The starting design is a 65-residue minibinder that lays two helices against a largely helical patch of a bacterial glutamyl-tRNA amidotransferase, or possibly a single domain of it.

Target sequence: MQYEKLQEEIKNAMRAHDKNRLSILRQVHGEVKNIEVNERRDIVEADVDAMLKQTGETLEGSIKAATSEERTAMLKEQVAILEEYLPKQVSGDELIALIEKTIADLGAETKRDMGKVMGALTAATGGNFDKAAAAKEVGSRLA

Starting design: SNDEDEEIIRIAIEALISYAKQIIRKLRKMKRSGADPADIRRTRQYLRQIINTVANLRAVLRRMQ

Predicted starting complex, target first:
């Protein structure tokens, strides 16, 4: 995500009166801006992507600690907002379909085949897939 | 259950490490045999992706504990 796009999305959230989106995008913007100040260099897309990911991880921790359904829902919405701007990883039904194809193509049958199945998933996606979900799903399908 | 999920993730990590060792042995053979440098670079890139996958699964495991 380009830094200029992040700034524009903040303006869009203000115009839409989307308080929850504005709140989390401003938090990401502040973290990214600190890079420019502390390292005295221009901000690049990788910096924005890294902060989107890091902020998402922080939110997942806050979700585990949340004590109300309302706060949990707000935090989960913020995670979904951050995911809108990240490159989409292979997940959900798309990942399951890829796993089924990969197991079939390799003739994988048992957990001894786990390494080559996970390796093939890594090759097929360039490493951009939900690795924990994949491990669980592959493990459930291999004897 | 979290215990079953944790066990499966450990199995995946161990399997990927074993697979990475096979790739390392393949790289050594490629270098000794004078394989095309482009093929060596592609295989090294694949090894890095496998190692990164292991690191990510280890991070997941630490958060579950």
């Amino acid at each position: 995500m380009q830094y200029e796009k992040l700034q524009e999305e903040i303006k869009n959230a203000m115009r839409a009166h989307d308080k929850n989106r504005l709140s989390i995008l401003r938090q990401v913007h502040g973290e990214v801006k600190n890079i420019e100040v502390n390292e005295r260099r221009d901000i690049v897309e990788a910096d924005v992507d890294a902060m989107l990911k890091q902020t998402g991880e922080t939110l997942e921790g806050s979700i585990k600690a949340a004590t109300s359904e309302e706060r949990t829902a707000m935090l989960k919405e913020q995670v979904a907002i951050l995911e809108e701007y990240l490159p989409k990883q292979v997940s959900g039904d798309e990942l399951i379909a890829l796993i089924e194809k990969t197991i079939a193509d390799l003739g994988a049958e048992t957990k001894r085949d786990m390494g080559k199945v996970m390796g093939a998933l890594t090759a097929a996606t360039g490493g951009n897939f939900d690795k924990a979900a994949a491990a669980k799903e592959v493990g459930s399908r291999l004897a | 259950s979290n215990d079953e999920d944790e066990e499966i993730i450990r199995i995946a990590i161990e399997a990927l490490i074993s697979y990475a060792k096979q790739i390392i042995r393949k790289l050594r053979k490629m270098k000794r045999s004078g394989a095309d440098p482009a093929d060596i670079r592609r295989t090294r890139q694949y090894l890095r992706q496998i190692i990164n996958t292991v690191a990510n699964l280890r991070a997941v495991l630490r958060r579950m504990q």

On binder helix 1, D5 forms a salt bridge with target K136, and I8 lies against A135, K136 and G139. Binder A12 and A15 meet target M114, L16 meets M118, and Y19 covers G115, K116 and G119. On helix 2, Y46 hydrogen-bonds to the backbone of target G119, and T53 to target T122. Binder Q49 rests on target G126, and I50 on G119 and T122. Binder T53, N56 and L57 gather around target K131, with V60 against its neighbour A132.

The structures and all changes in binding described here are a model's predictions, presumably reasonable but not measured. Each mutant is ranked against the working design, meaning the best sequence up to that point.

The first mutant, N56Y on binder helix 2, leaves computed binding about the same. The tyrosine stays against target K131 and also reaches A46, but binder T53 loses its hydrogen bond to target T122. The gain and loss may offset each other, and N56 stays.

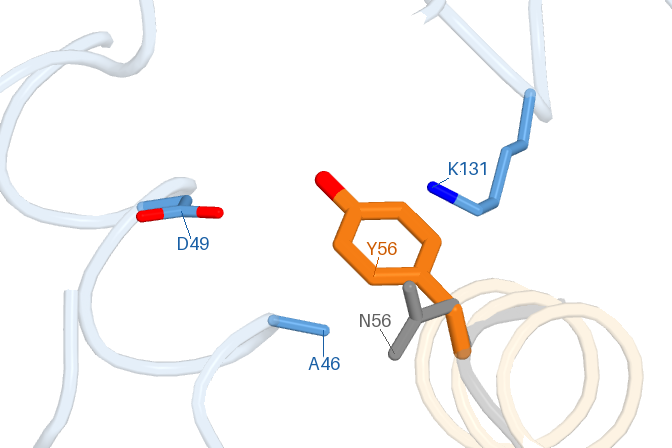
N56Y with target A46, D49 and K131, the old binder laid onto the new pose; in close-ups the old side chain is gray, the new one orange and target residues blue. Only one of the repeated predictions is pictured each time, with dashes for its possible hydrogen bonds; some don't hold up in repeat predictions, and the text doesn't count them.

With Q49H, computed binding goes down sharply. Histidine keeps the glutamine's contact with target G126 and adds T122, so the contacts do not explain the drop. A rigid, polar ring may fit poorly where this target helix gives way to a loop.

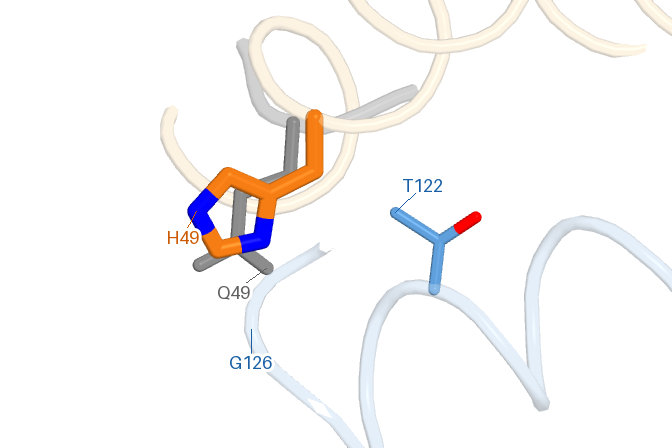
Q49H beside target T122 and G126.

The helix 1 swap D5W sends computed binding far down. Aspartate pairs its negative charge with target K136, whereas the tryptophan mutant cannot be placed reliably on the target. Losing the charge and adding a bulky ring probably both contribute.

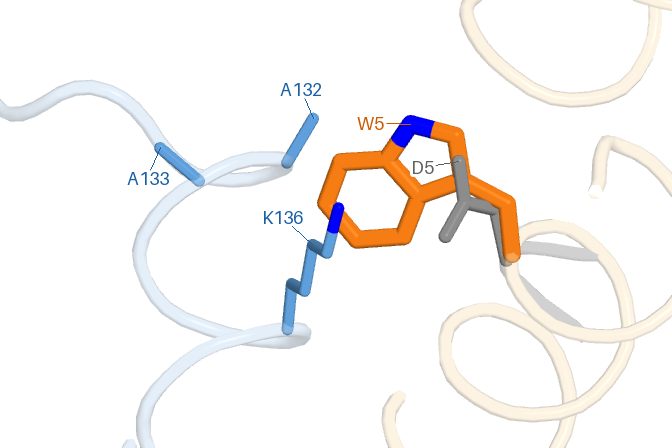
D5W with target A132, A133 and K136.

Computed binding falls steeply for I9D. The isoleucine only grazes target K136, yet with aspartate the binder's position becomes uncertain. I9 may help hold the binder's own helices together, a job for which a short, charged side chain is ill suited.

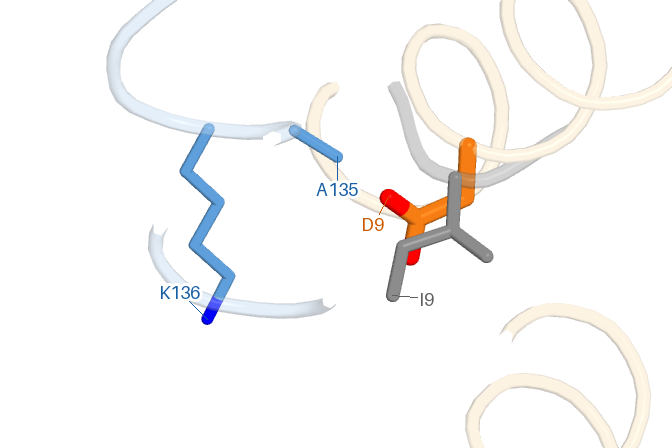
I9D near target A135 and K136.

I8F makes no real difference to computed binding. The ring keeps target K136 and G139, gives up A135, and reaches K111 and S140. Elsewhere, binder I11 meets target M114, Y46 meets T122, and Q49 hydrogen-bonds to the G126 backbone, while the bond from binder T53 to target T122 disappears. The broader footprint brings no net benefit, so the starting sequence remains the working design.

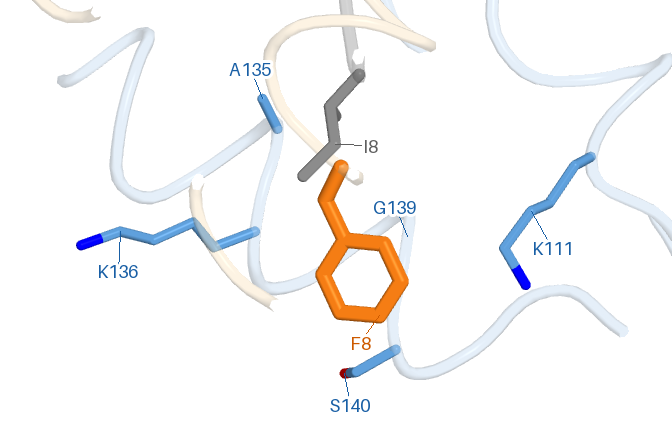
I8F among target K111, A135, K136, G139 and S140.

With N56E, computed binding goes up. Asparagine simply lies against target K131, while glutamate keeps that contact and adds a salt bridge to the lysine. Since the larger, neutral tyrosine gives no gain here, charge pairing is the likely cause. N56E enters the working design.

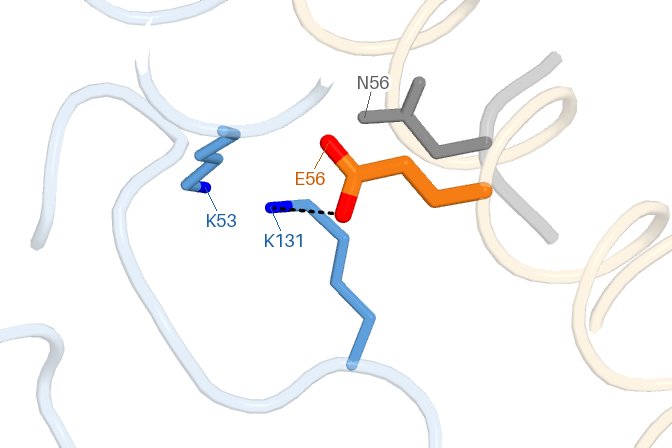
N56E with target K53 and K131.

A12W lowers computed binding by a wide margin. Alanine sits directly against target M114, and with tryptophan no dependable arrangement of the complex emerges. The broad, rigid indole probably cannot fit between helix 1 and the target.

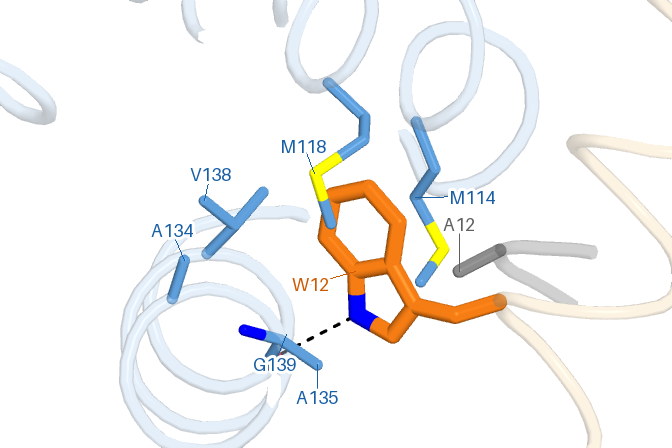
A12W among target M114, M118, A134, A135, V138 and G139.

Computed binding holds steady with I11V. Isoleucine brushes target K111 and M114, and the shorter valine brushes only M114. This peripheral position seems to contribute little, and I11 is retained.

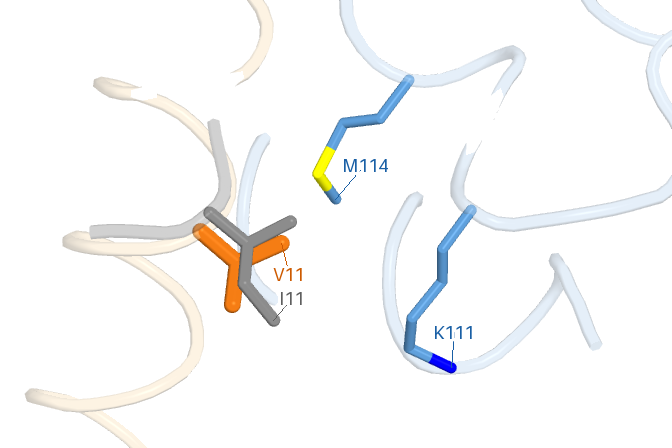
I11V near target K111 and M114.

The swap D5A brings computed binding down. Alanine still touches target K136 but cannot form the salt bridge, and binder I8 loses contact with target M114 and K136. With both a small and a large neutral replacement faring worse, the aspartate's charge appears to secure this end of helix 1.

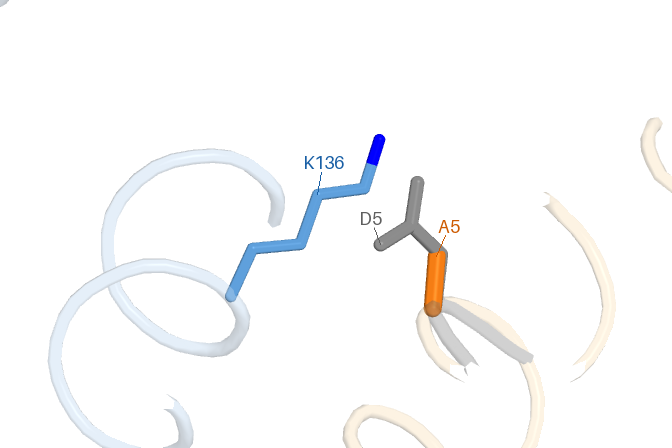
D5A with target K136, the old binder laid onto the new pose.

Q49L raises computed binding. Leucine rests on target G126 just as glutamine does, so no new partner accounts for the gain. A nonpolar side chain may cover the glycine more favorably than an amide, which must shed water to do so. Q49L is carried forward alongside N56E.

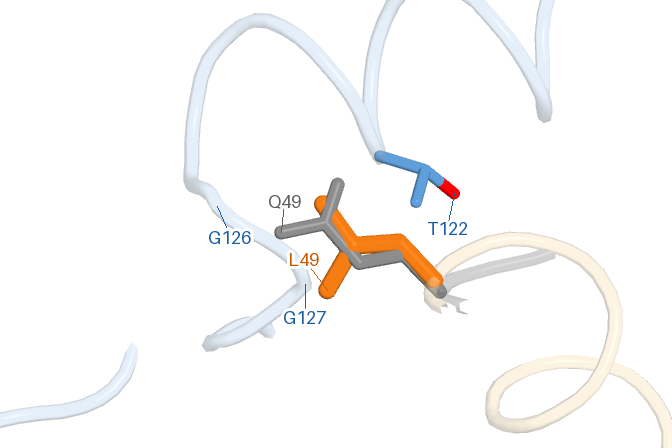
Q49L beside target T122, G126 and G127.

For L57K, computed binding drops heavily. Leucine lies along target K131, but the lysine mutant has no well-defined placement. The swap probably removes useful hydrophobic surface while setting one positive charge beside another.

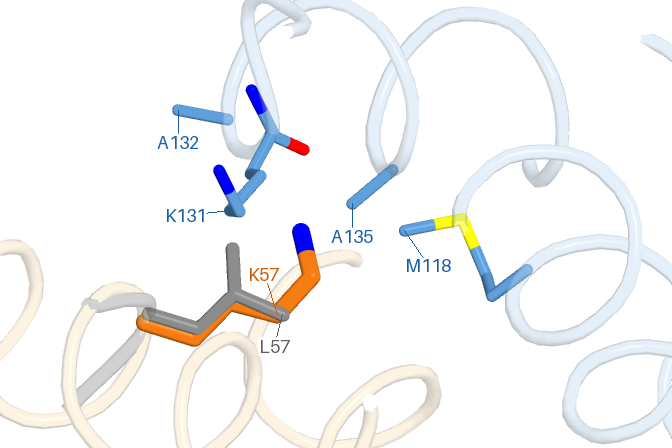
L57K with target M118, K131, A132 and A135, the mutant laid onto the earlier design's pose.

L49T takes computed binding a long way down. Threonine touches target T122 in place of G126, and binder I50 loses its own contact with T122. Short and branched near the backbone, threonine may be unable to reach the loop. Histidine does reach it and also fares badly, so shape and polarity presumably matter as well. L49 stays.

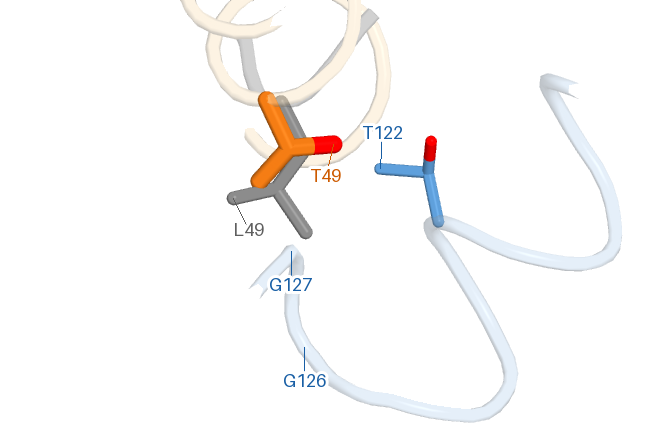
L49T beside target T122, G126 and G127.

Computed binding rises with T53V. Replacing the hydroxyl with a methyl group removes the hydrogen bond to target T122, but valine keeps K131 and gains the loop residue F129. Binder L49 now also touches target T122, while I50 leaves G119. Nonpolar contact with the phenylalanine seems to be worth more than the hydrogen bond, and T53V joins the working design.

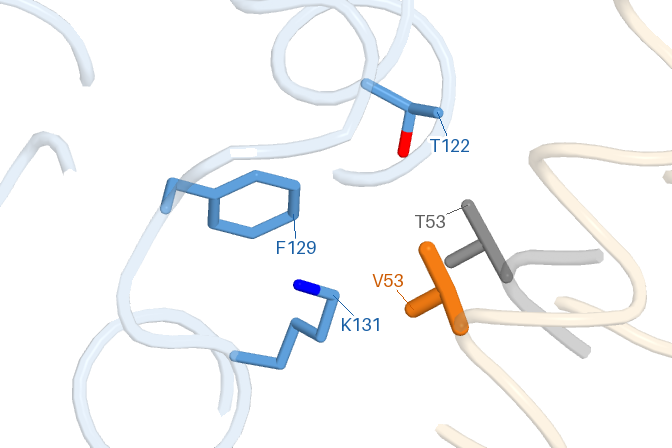
T53V with target T122, F129 and K131.

L16W causes a large fall in computed binding. Leucine meets target M118 in the middle of the interface, and with tryptophan the model cannot settle how the proteins fit together. The site probably lacks room for so large a ring.

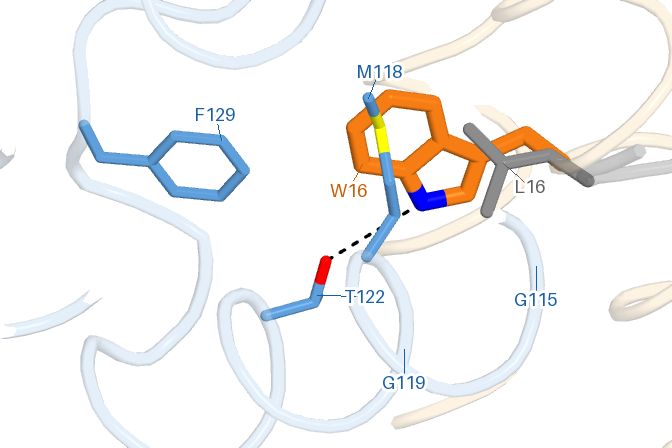
L16W among target G115, M118, G119, T122 and F129.

After Q22E, computed binding is essentially unchanged. Neither side chain makes lasting contact with the target from this helix 1 position, which suggests that an added negative charge needs a nearby partner to help. The swap is not kept.

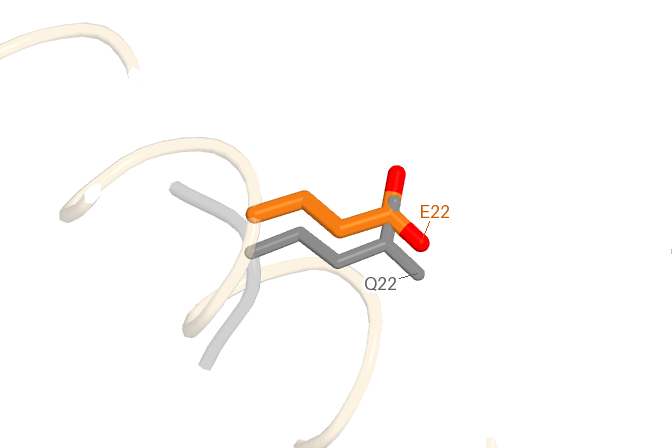
Q22E, with no target residue close enough to be drawn.

A12M leaves computed binding about level. Methionine keeps target M114 and extends to M118, A135 and V138, and binder I11 gains contact with M114. In exchange, binder A15 loses target M114, V53 loses F129, and E56 loses a salt bridge that it makes with target K53 in the working design. A flexible chain apparently fits where tryptophan does not, though at a cost to other contacts, and A12 stays.

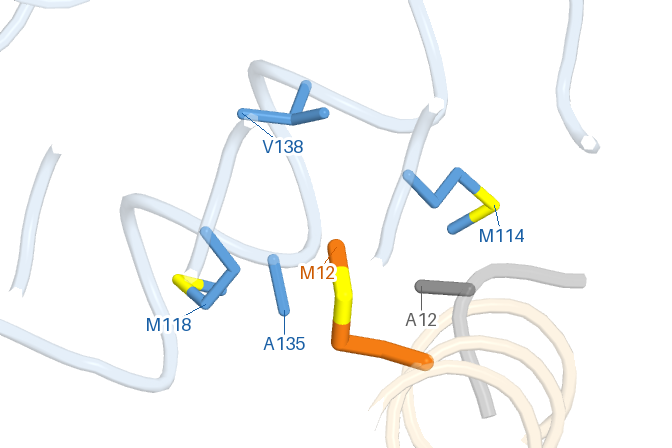
A12M among target M114, M118, A135 and V138.

The best design of the series combines Q49L, T53V and N56E, all on helix 2. Its computed binding is far above that of the start, and its interface is predicted with confidence.

Final design: SNDEDEEIIRIAIEALISYAKQIIRKLRKMKRSGADPADIRRTRQYLRLIINVVAELRAVLRRMQ

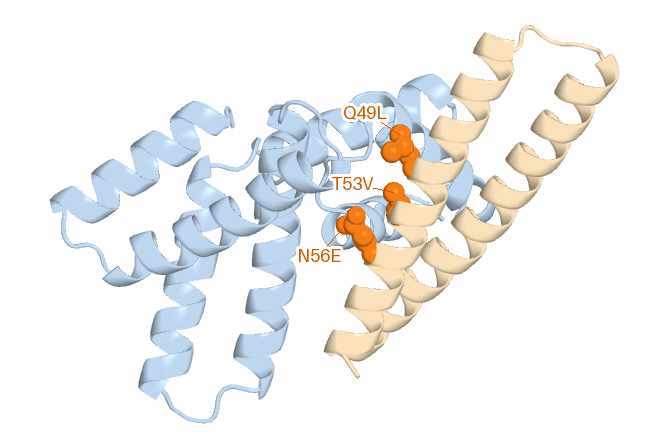
The whole final complex, with the target pale blue, the binder pale orange and the side chains changed by Q49L, T53V and N56E as orange spheres.

For this target, the predictions favor a close-fitting, mostly nonpolar interface with acidic residues placed beside target lysines. Binder D5 pairs with target K136, and binder E56 with target K53 and K131. Helix 2 does best with aliphatic side chains: leucine at 49 over target T122 and G126, valine at 53 against F129 and K131, and leucine at 57 along K131. Helix 1 suits alanine or a flexible methionine at 12 and leucine at 16, facing target M114 and M118. Binder Y19 and Y46 cover the helix around target G119, although no mutant tests them.

The predictions argue against tryptophan at binder positions 5, 12 and 16, loss of the acid at 5, aspartate at 9, lysine at 57, and histidine or threonine at 49. Larger side chains that merely touch more of the target, such as phenylalanine at 8 or tyrosine at 56, bring no expected gain in binding.